Reshaping an antibody against a Streptomyces NIPSNAP protein

The surface that this antibody Fv covered on its target, a NIPSNAP domain-containing protein from Streptomyces, had three parts: an acidic N-terminal tail, a largely hydrophobic patch where strands met a helix, and a loop carrying arginine, proline and glycine.

Target sequence: MPEELPEYHFIITAQKPLPGGGHAMATWSAYLTPRPGQRRHEVYAEIRNAYEKRYPDLARACVTFFSLELNTL

Starting antibody: VH: QVQLVQSGAEVKKPGASVKVSCKGSGYTFTSHDLHWVRQAPGQRLEWIGEILPQLGTARYNQKFKGRVTLTVDISASTAYMELSSLRSEDTAVYYCARLIPGKGIPGIWGQGTLVTVSS VL: DVVMTQSPLSLPVTPGEPASISCRSSQSSGDEDRRSLRNWYLQKPGQSPQLLIYGVSKRSSGVPDRFSGSGSGTDFTLKISRVEAEDVGVYYCMQLDSEAVTFGQGTKVEIK

Residues are numbered sequentially along each chain, not by an antibody scheme, and the binder's are marked heavy or light. All structures were computed, and every outcome came from an interface score rather than an experiment.

At the start, CDR-H1 lay against target Tyr31 and Thr33, while CDR-H2 covered the hydrophobic patch and paired heavy Glu50 with target Arg35. CDR-H3 met the tail, and the light chain touched both tail and loop.

1. Light S36V, in CDR-L1, scored about level with the starting design, which stayed the running best. Neither serine nor valine kept a steady contact with the target, so the added hydrophobic surface probably had nothing to cover.

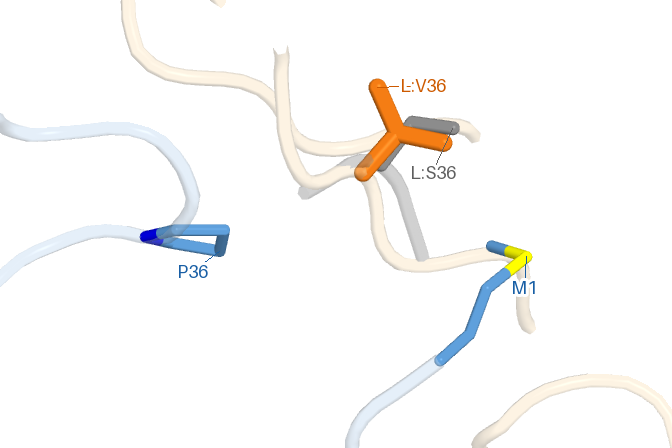
Light S36V near target Met1 and Pro36, with the old side chain gray, the new one orange and target residues blue. In every panel, a dashed line is a polar contact in that particular model; the discussion ignores those that don't recur across predictions.

2. Light R35L, also in CDR-L1, was far inferior by the score. The arginine had rested against target Gly37, and with leucine the antibody could not be placed reliably on the target. A long, charged side chain may suit this loop better than a branched hydrocarbon, though that modest contact hardly explained so large a loss.

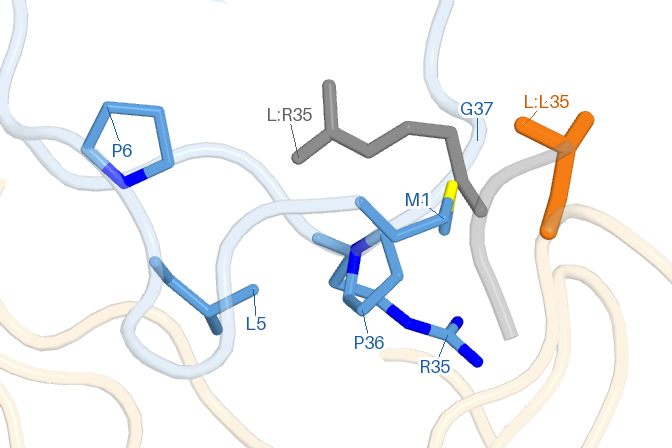
Light R35L overlaid on the earlier pose, near target Arg35, Pro36 and Gly37.

3. Heavy L52F + heavy L55F + heavy G102N + light R35S proved far inferior to the running best. In CDR-H2, heavy Leu52 had touched target Leu32, and heavy Leu55 had nestled among target Phe10, Trp28, Leu32, Glu46, Ile47 and Ala50. Heavy Gly102 had only grazed target Glu4. The variant had no dependable pose. The phenylalanines may have crowded the patch, but light Arg35 was also lost, so no single substitution could be blamed.

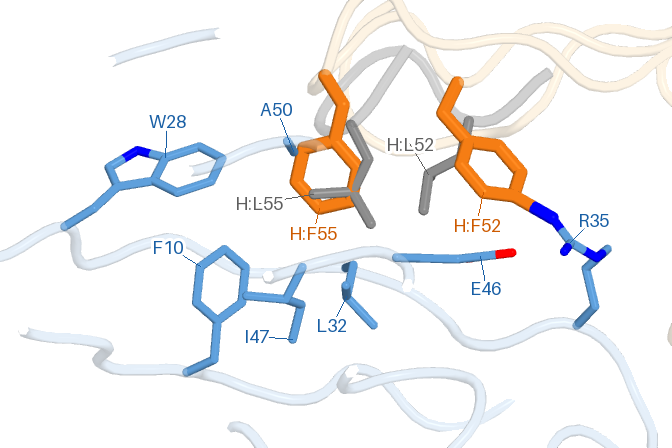
Heavy L55F + heavy L52F with target Phe10, Trp28, Leu32, Glu46, Ile47 and Ala50.

4. With heavy R59D, in CDR-H2, the score was far inferior. The original arginine had lain against target Arg35 despite their like charges. Aspartate might look like a natural partner there, yet it left the docking uncertain. Perhaps it was too short to preserve the packing, or was repelled by nearby target Glu46.

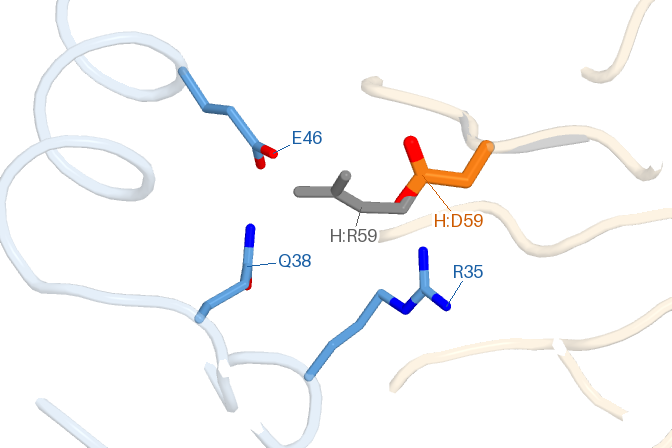
Heavy R59D overlaid on the earlier pose, with target Arg35, Gln38 and Glu46.

5. Heavy R59K was roughly equal by the score and was not kept. Lysine still leaned on target Arg35, although the close approach of like charges disappeared. Together with the aspartate result, this suggested that a long, positive side chain mattered more than relieving the apparent repulsion.

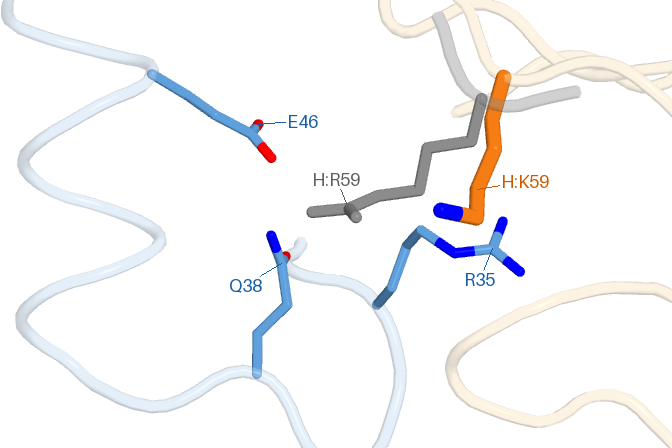
Heavy R59K beside target Arg35, Gln38 and Glu46.

6. Heavy S31D + heavy Q54K + light R35Y + light D97N came out far inferior by the score. Heavy Ser31 had touched target Tyr31 and hydrogen-bonded through its backbone to target Thr33. Heavy Gln54 had met target Ala30 and bonded to the backbone of target Tyr31, while light Asp97 had only brushed target Pro36. No convincing complex emerged. New charges along the strand may have been costly, but their effect could not be separated from replacing light Arg35.

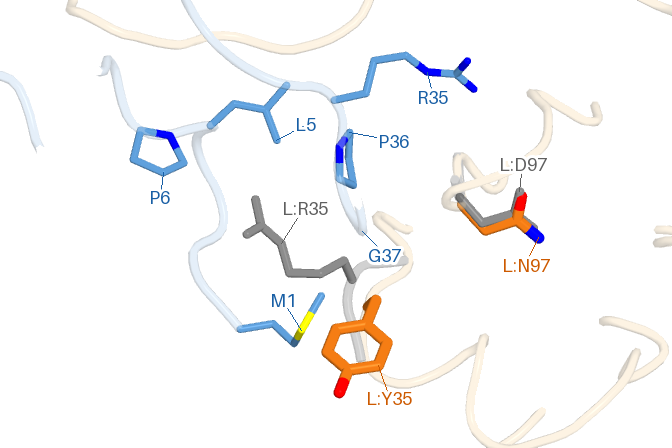
Light R35Y + light D97N overlaid on the earlier pose, near target Pro36 and Gly37.

7. The score for heavy H32T + heavy R59W + light S36Y + light S98G was far inferior. Heavy His32 had skimmed target Glu7 and Thr33, light Ser98 had skimmed target Pro36 and Gly37, and light Ser36 had lacked a stable partner. The variant could not be docked with confidence. A bulky tryptophan beside target Arg35 was one plausible cause, and a more flexible CDR-L3 another.

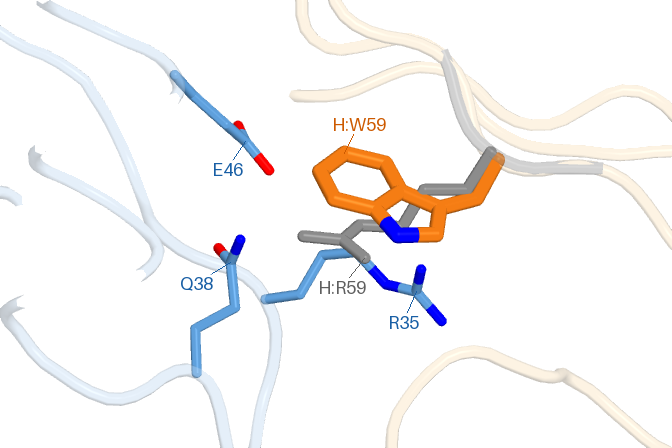
Heavy R59W overlaid on the earlier pose, with target Arg35, Gln38 and Glu46.

8. Heavy G102H, in CDR-H3, left the score about unchanged and was not carried forward. Where glycine had hardly reached target Glu4, histidine lay against target Leu5 and Thr33 and hydrogen-bonded to the backbone of that leucine. Heavy Lys103 also gained contact with target Glu7. However, heavy Thr28 left target Tyr31, and heavy Ser31 lost its backbone-to-backbone bond with target Thr33. Gains in one loop apparently offset losses in another.

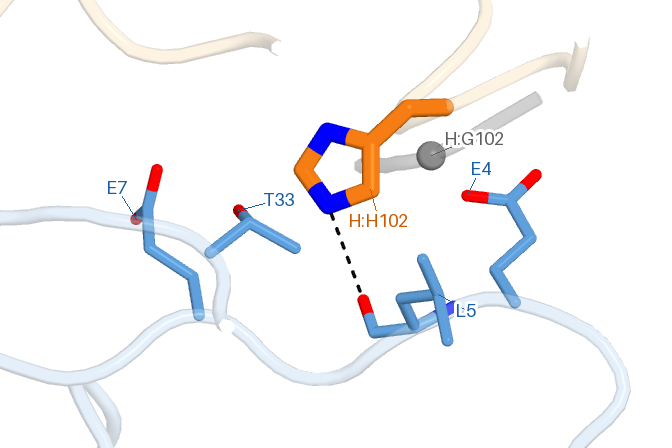
Heavy G102H with target Glu4, Leu5, Glu7 and Thr33.

9. Light L96A, in CDR-L3, was superior by the score and became the running best. Leucine had pressed against target Pro36, which alanine scarcely reached. In exchange, heavy Ile100 picked up that proline, heavy Pro101 formed a backbone-to-backbone hydrogen bond with target Leu5, and light Leu37 reached target Met1. The smaller side chain seemed to give the target's loop and tail room to settle against both chains.

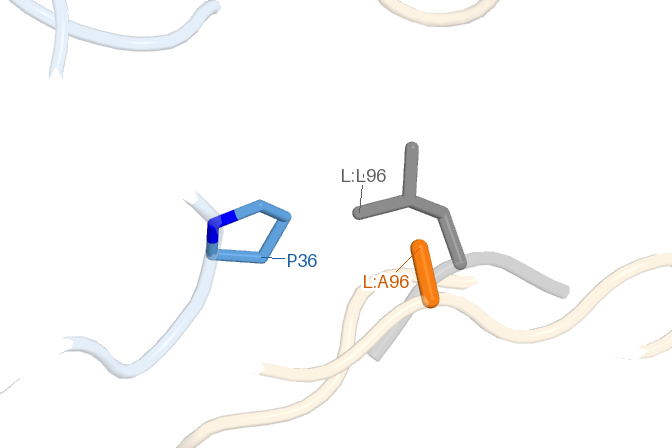
Light L96A beside target Pro36.

10. Light R35Y, made on the design carrying light Ala96, scored as far inferior. Arginine had touched target Gly37 while sitting near the like charge of target Arg39. Tyrosine removed that charge pairing but yielded no trustworthy pose. Both an aliphatic and an aromatic replacement had now fared badly alone, suggesting a need for arginine's charge or flexible reach.

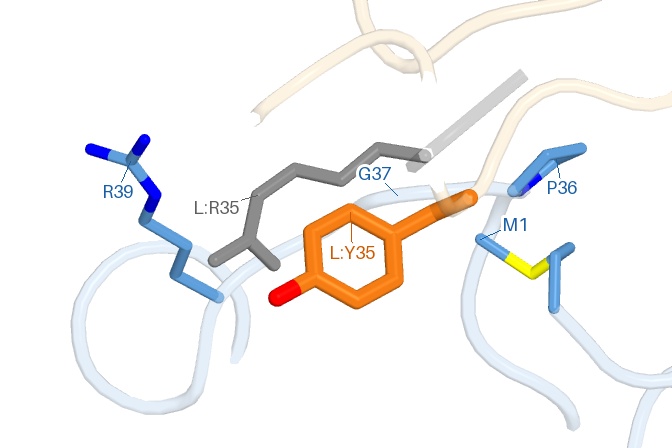
Light R35Y overlaid on the earlier pose, with target Met1, Pro36, Gly37 and Arg39.

11. Heavy R59T + heavy I100F + light Y54F + light S98T was far inferior by the score. In the running best, heavy Arg59 had formed a salt bridge with target Glu46; threonine lost it and hardly reached target Arg35. Heavy Phe100 kept isoleucine's contacts with target Leu5 and Pro36. In the framework, light Phe54 still met target Glu3 but, lacking tyrosine's hydroxyl, lost the hydrogen bond and packing with target Glu4. Light Thr98 stayed against target Gly37 and Gln38 but lost a backbone bond to target Pro36. Elsewhere, heavy Asp33 lost its salt bridge to target Arg35, and heavy Thr57 its packing against target Glu46. The thinner polar network probably mattered, though no substitution was isolated.

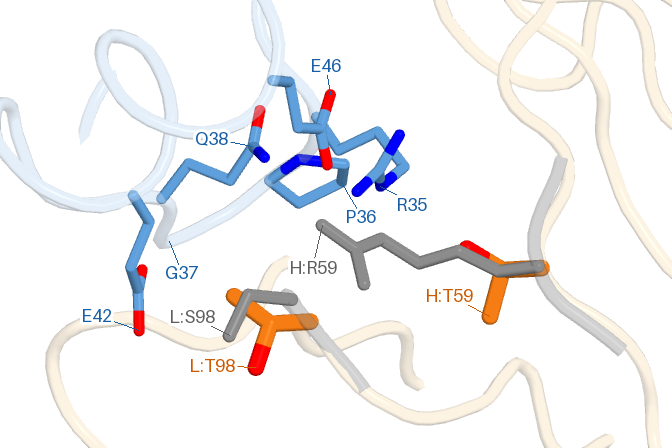
Light S98T + heavy R59T with target Arg35, Pro36, Gly37, Gln38 and Glu46.

12. Heavy L55I gave an inferior score. Isoleucine kept contact with target Phe10, Trp28 and Glu46 but lost target Leu32, Ile47 and Ala50. Heavy Thr30 and Gln54 gained contacts with target Tyr31 as heavy Thr28 left it. Heavy Ser31 also lost its backbone-to-backbone bond with target Thr33, and heavy Asp33 its salt bridge with target Arg35. Isoleucine branches closer to the backbone than leucine, which likely fitted the patch less well and shifted its neighbors.

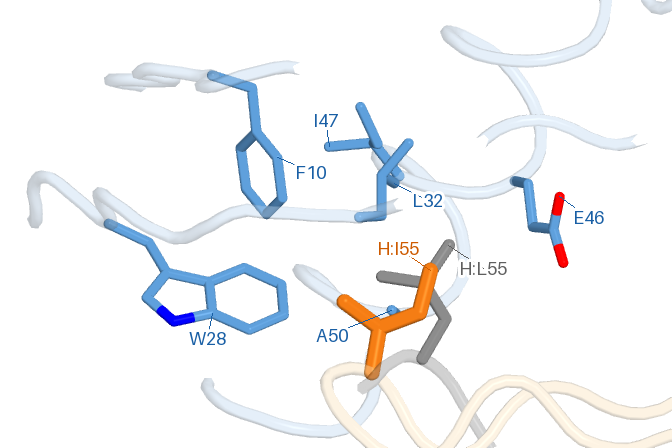
Heavy L55I among target Phe10, Trp28, Leu32, Glu46, Ile47 and Ala50.

13. Light D97G, in CDR-L3, scored on a par with the running best and was not retained. Both residues only brushed target Pro36. Heavy Thr57 stopped packing against target Glu46, and light Arg35 no longer sat close to target Arg39. The aspartate side chain appeared to contribute little.

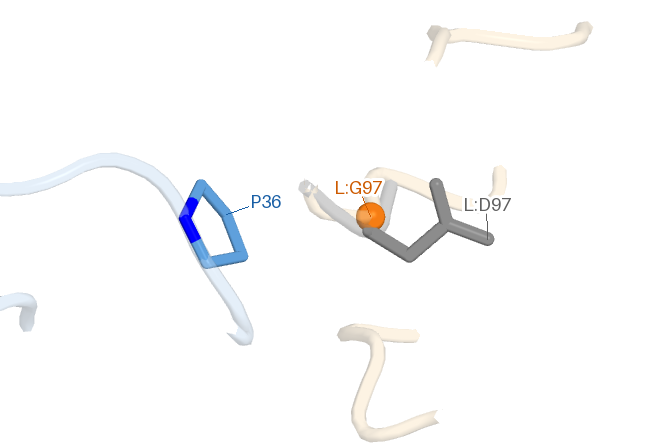
Light D97G beside target Pro36.

14. Heavy A58V + light S36T + light D97T + light E99Y was superior by the score, and all were carried forward. Before and after, heavy position 58 only grazed target Arg35, light 36 target Met1, and light 97 target Pro36, while light 99 had no lasting contact. The differences appeared elsewhere in CDR-H2: heavy Gln54 gained packing against target Leu32, and heavy Thr57 traded its hydrogen bond to target Glu46 for one to target Arg35. Valine may have nudged that loop, or shedding two negative charges may have helped, but the credit belonged to the set.

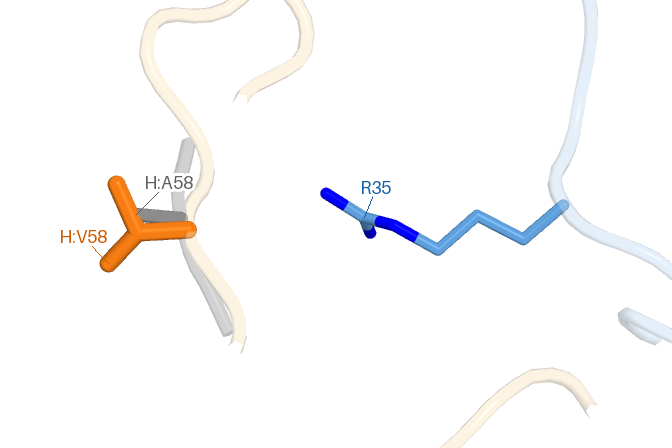
Heavy A58V beside target Arg35.

15. Heavy H32L + heavy K103Y + light K58N + light T97Y produced a far inferior score. Heavy Leu32 touched target Thr33 but could not reproduce histidine's hydrogen bond to it. Heavy Tyr103, replacing a loosely engaged lysine, made backbone hydrogen bonds with target Glu4 and Leu5 and lay against target Glu7. Light Asn58 still met target Glu3, and light Tyr97 remained peripheral. Light Arg35 and Ala96 gained contacts with target Gly37 and Pro36 respectively, but heavy Gln54 left target Leu32 and light Tyr54 lost its bond to target Glu4. This mixed exchange did not explain the size of the drop.

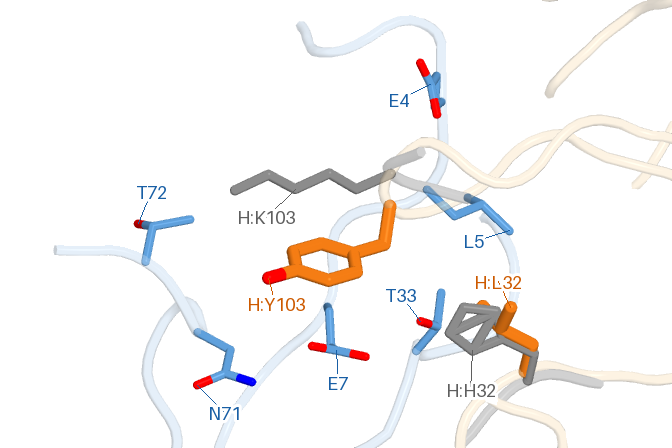
Heavy K103Y + heavy H32L with target Glu4, Leu5, Glu7 and Thr33.

The overall best came from trial 14 and carried heavy A58V + light S36T + light L96A + light D97T + light E99Y. It was far superior to the start by the score, with a predicted interface of moderate confidence.

Final antibody: VH: QVQLVQSGAEVKKPGASVKVSCKGSGYTFTSHDLHWVRQAPGQRLEWIGEILPQLGTVRYNQKFKGRVTLTVDISASTAYMELSSLRSEDTAVYYCARLIPGKGIPGIWGQGTLVTVSS VL: DVVMTQSPLSLPVTPGEPASISCRSSQSSGDEDRRTLRNWYLQKPGQSPQLLIYGVSKRSSGVPDRFSGSGSGTDFTLKISRVEAEDVGVYYCMQATSYAVTFGQGTKVEIK

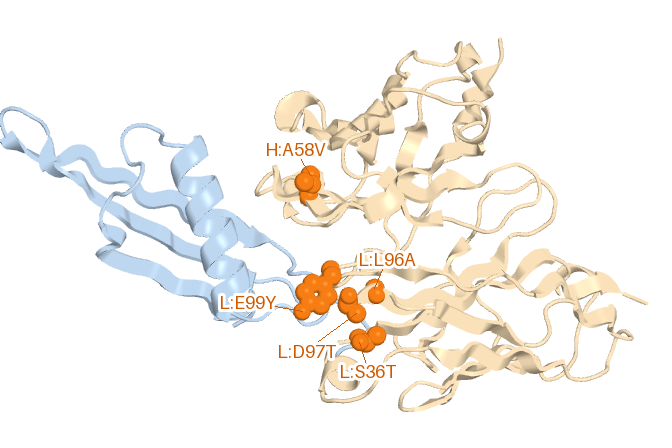
The final complex, with the target pale blue, the binder pale orange and side chains that differ from the start as orange spheres.

On the hydrophobic patch, the predictions favored leucine at heavy 55, accompanied by heavy Leu52 and Gln54, with heavy Ser31 and His32 hydrogen-bonding to target Thr33 nearby. Around target Arg35, the favored design placed acidic heavy Asp33 and Glu50, hydrogen-bonding heavy Thr57, and a long, positive residue at heavy 59, where arginine also reached target Glu46. Hydrophobic heavy Ile100 and light Leu37 covered target Leu5 and Pro36, supported by backbone bonds from heavy Pro101 and light Ser98, while light Tyr54 bonded to the acidic tail.

The predictions also favored keeping arginine at light 35 and making room with alanine at light 96, and they tolerated some variety at light 36, light 97 and heavy 102. They argued against leucine or tyrosine at light 35, aspartate at heavy 59 and isoleucine at heavy 55, and against removing a positive charge merely because another lay nearby.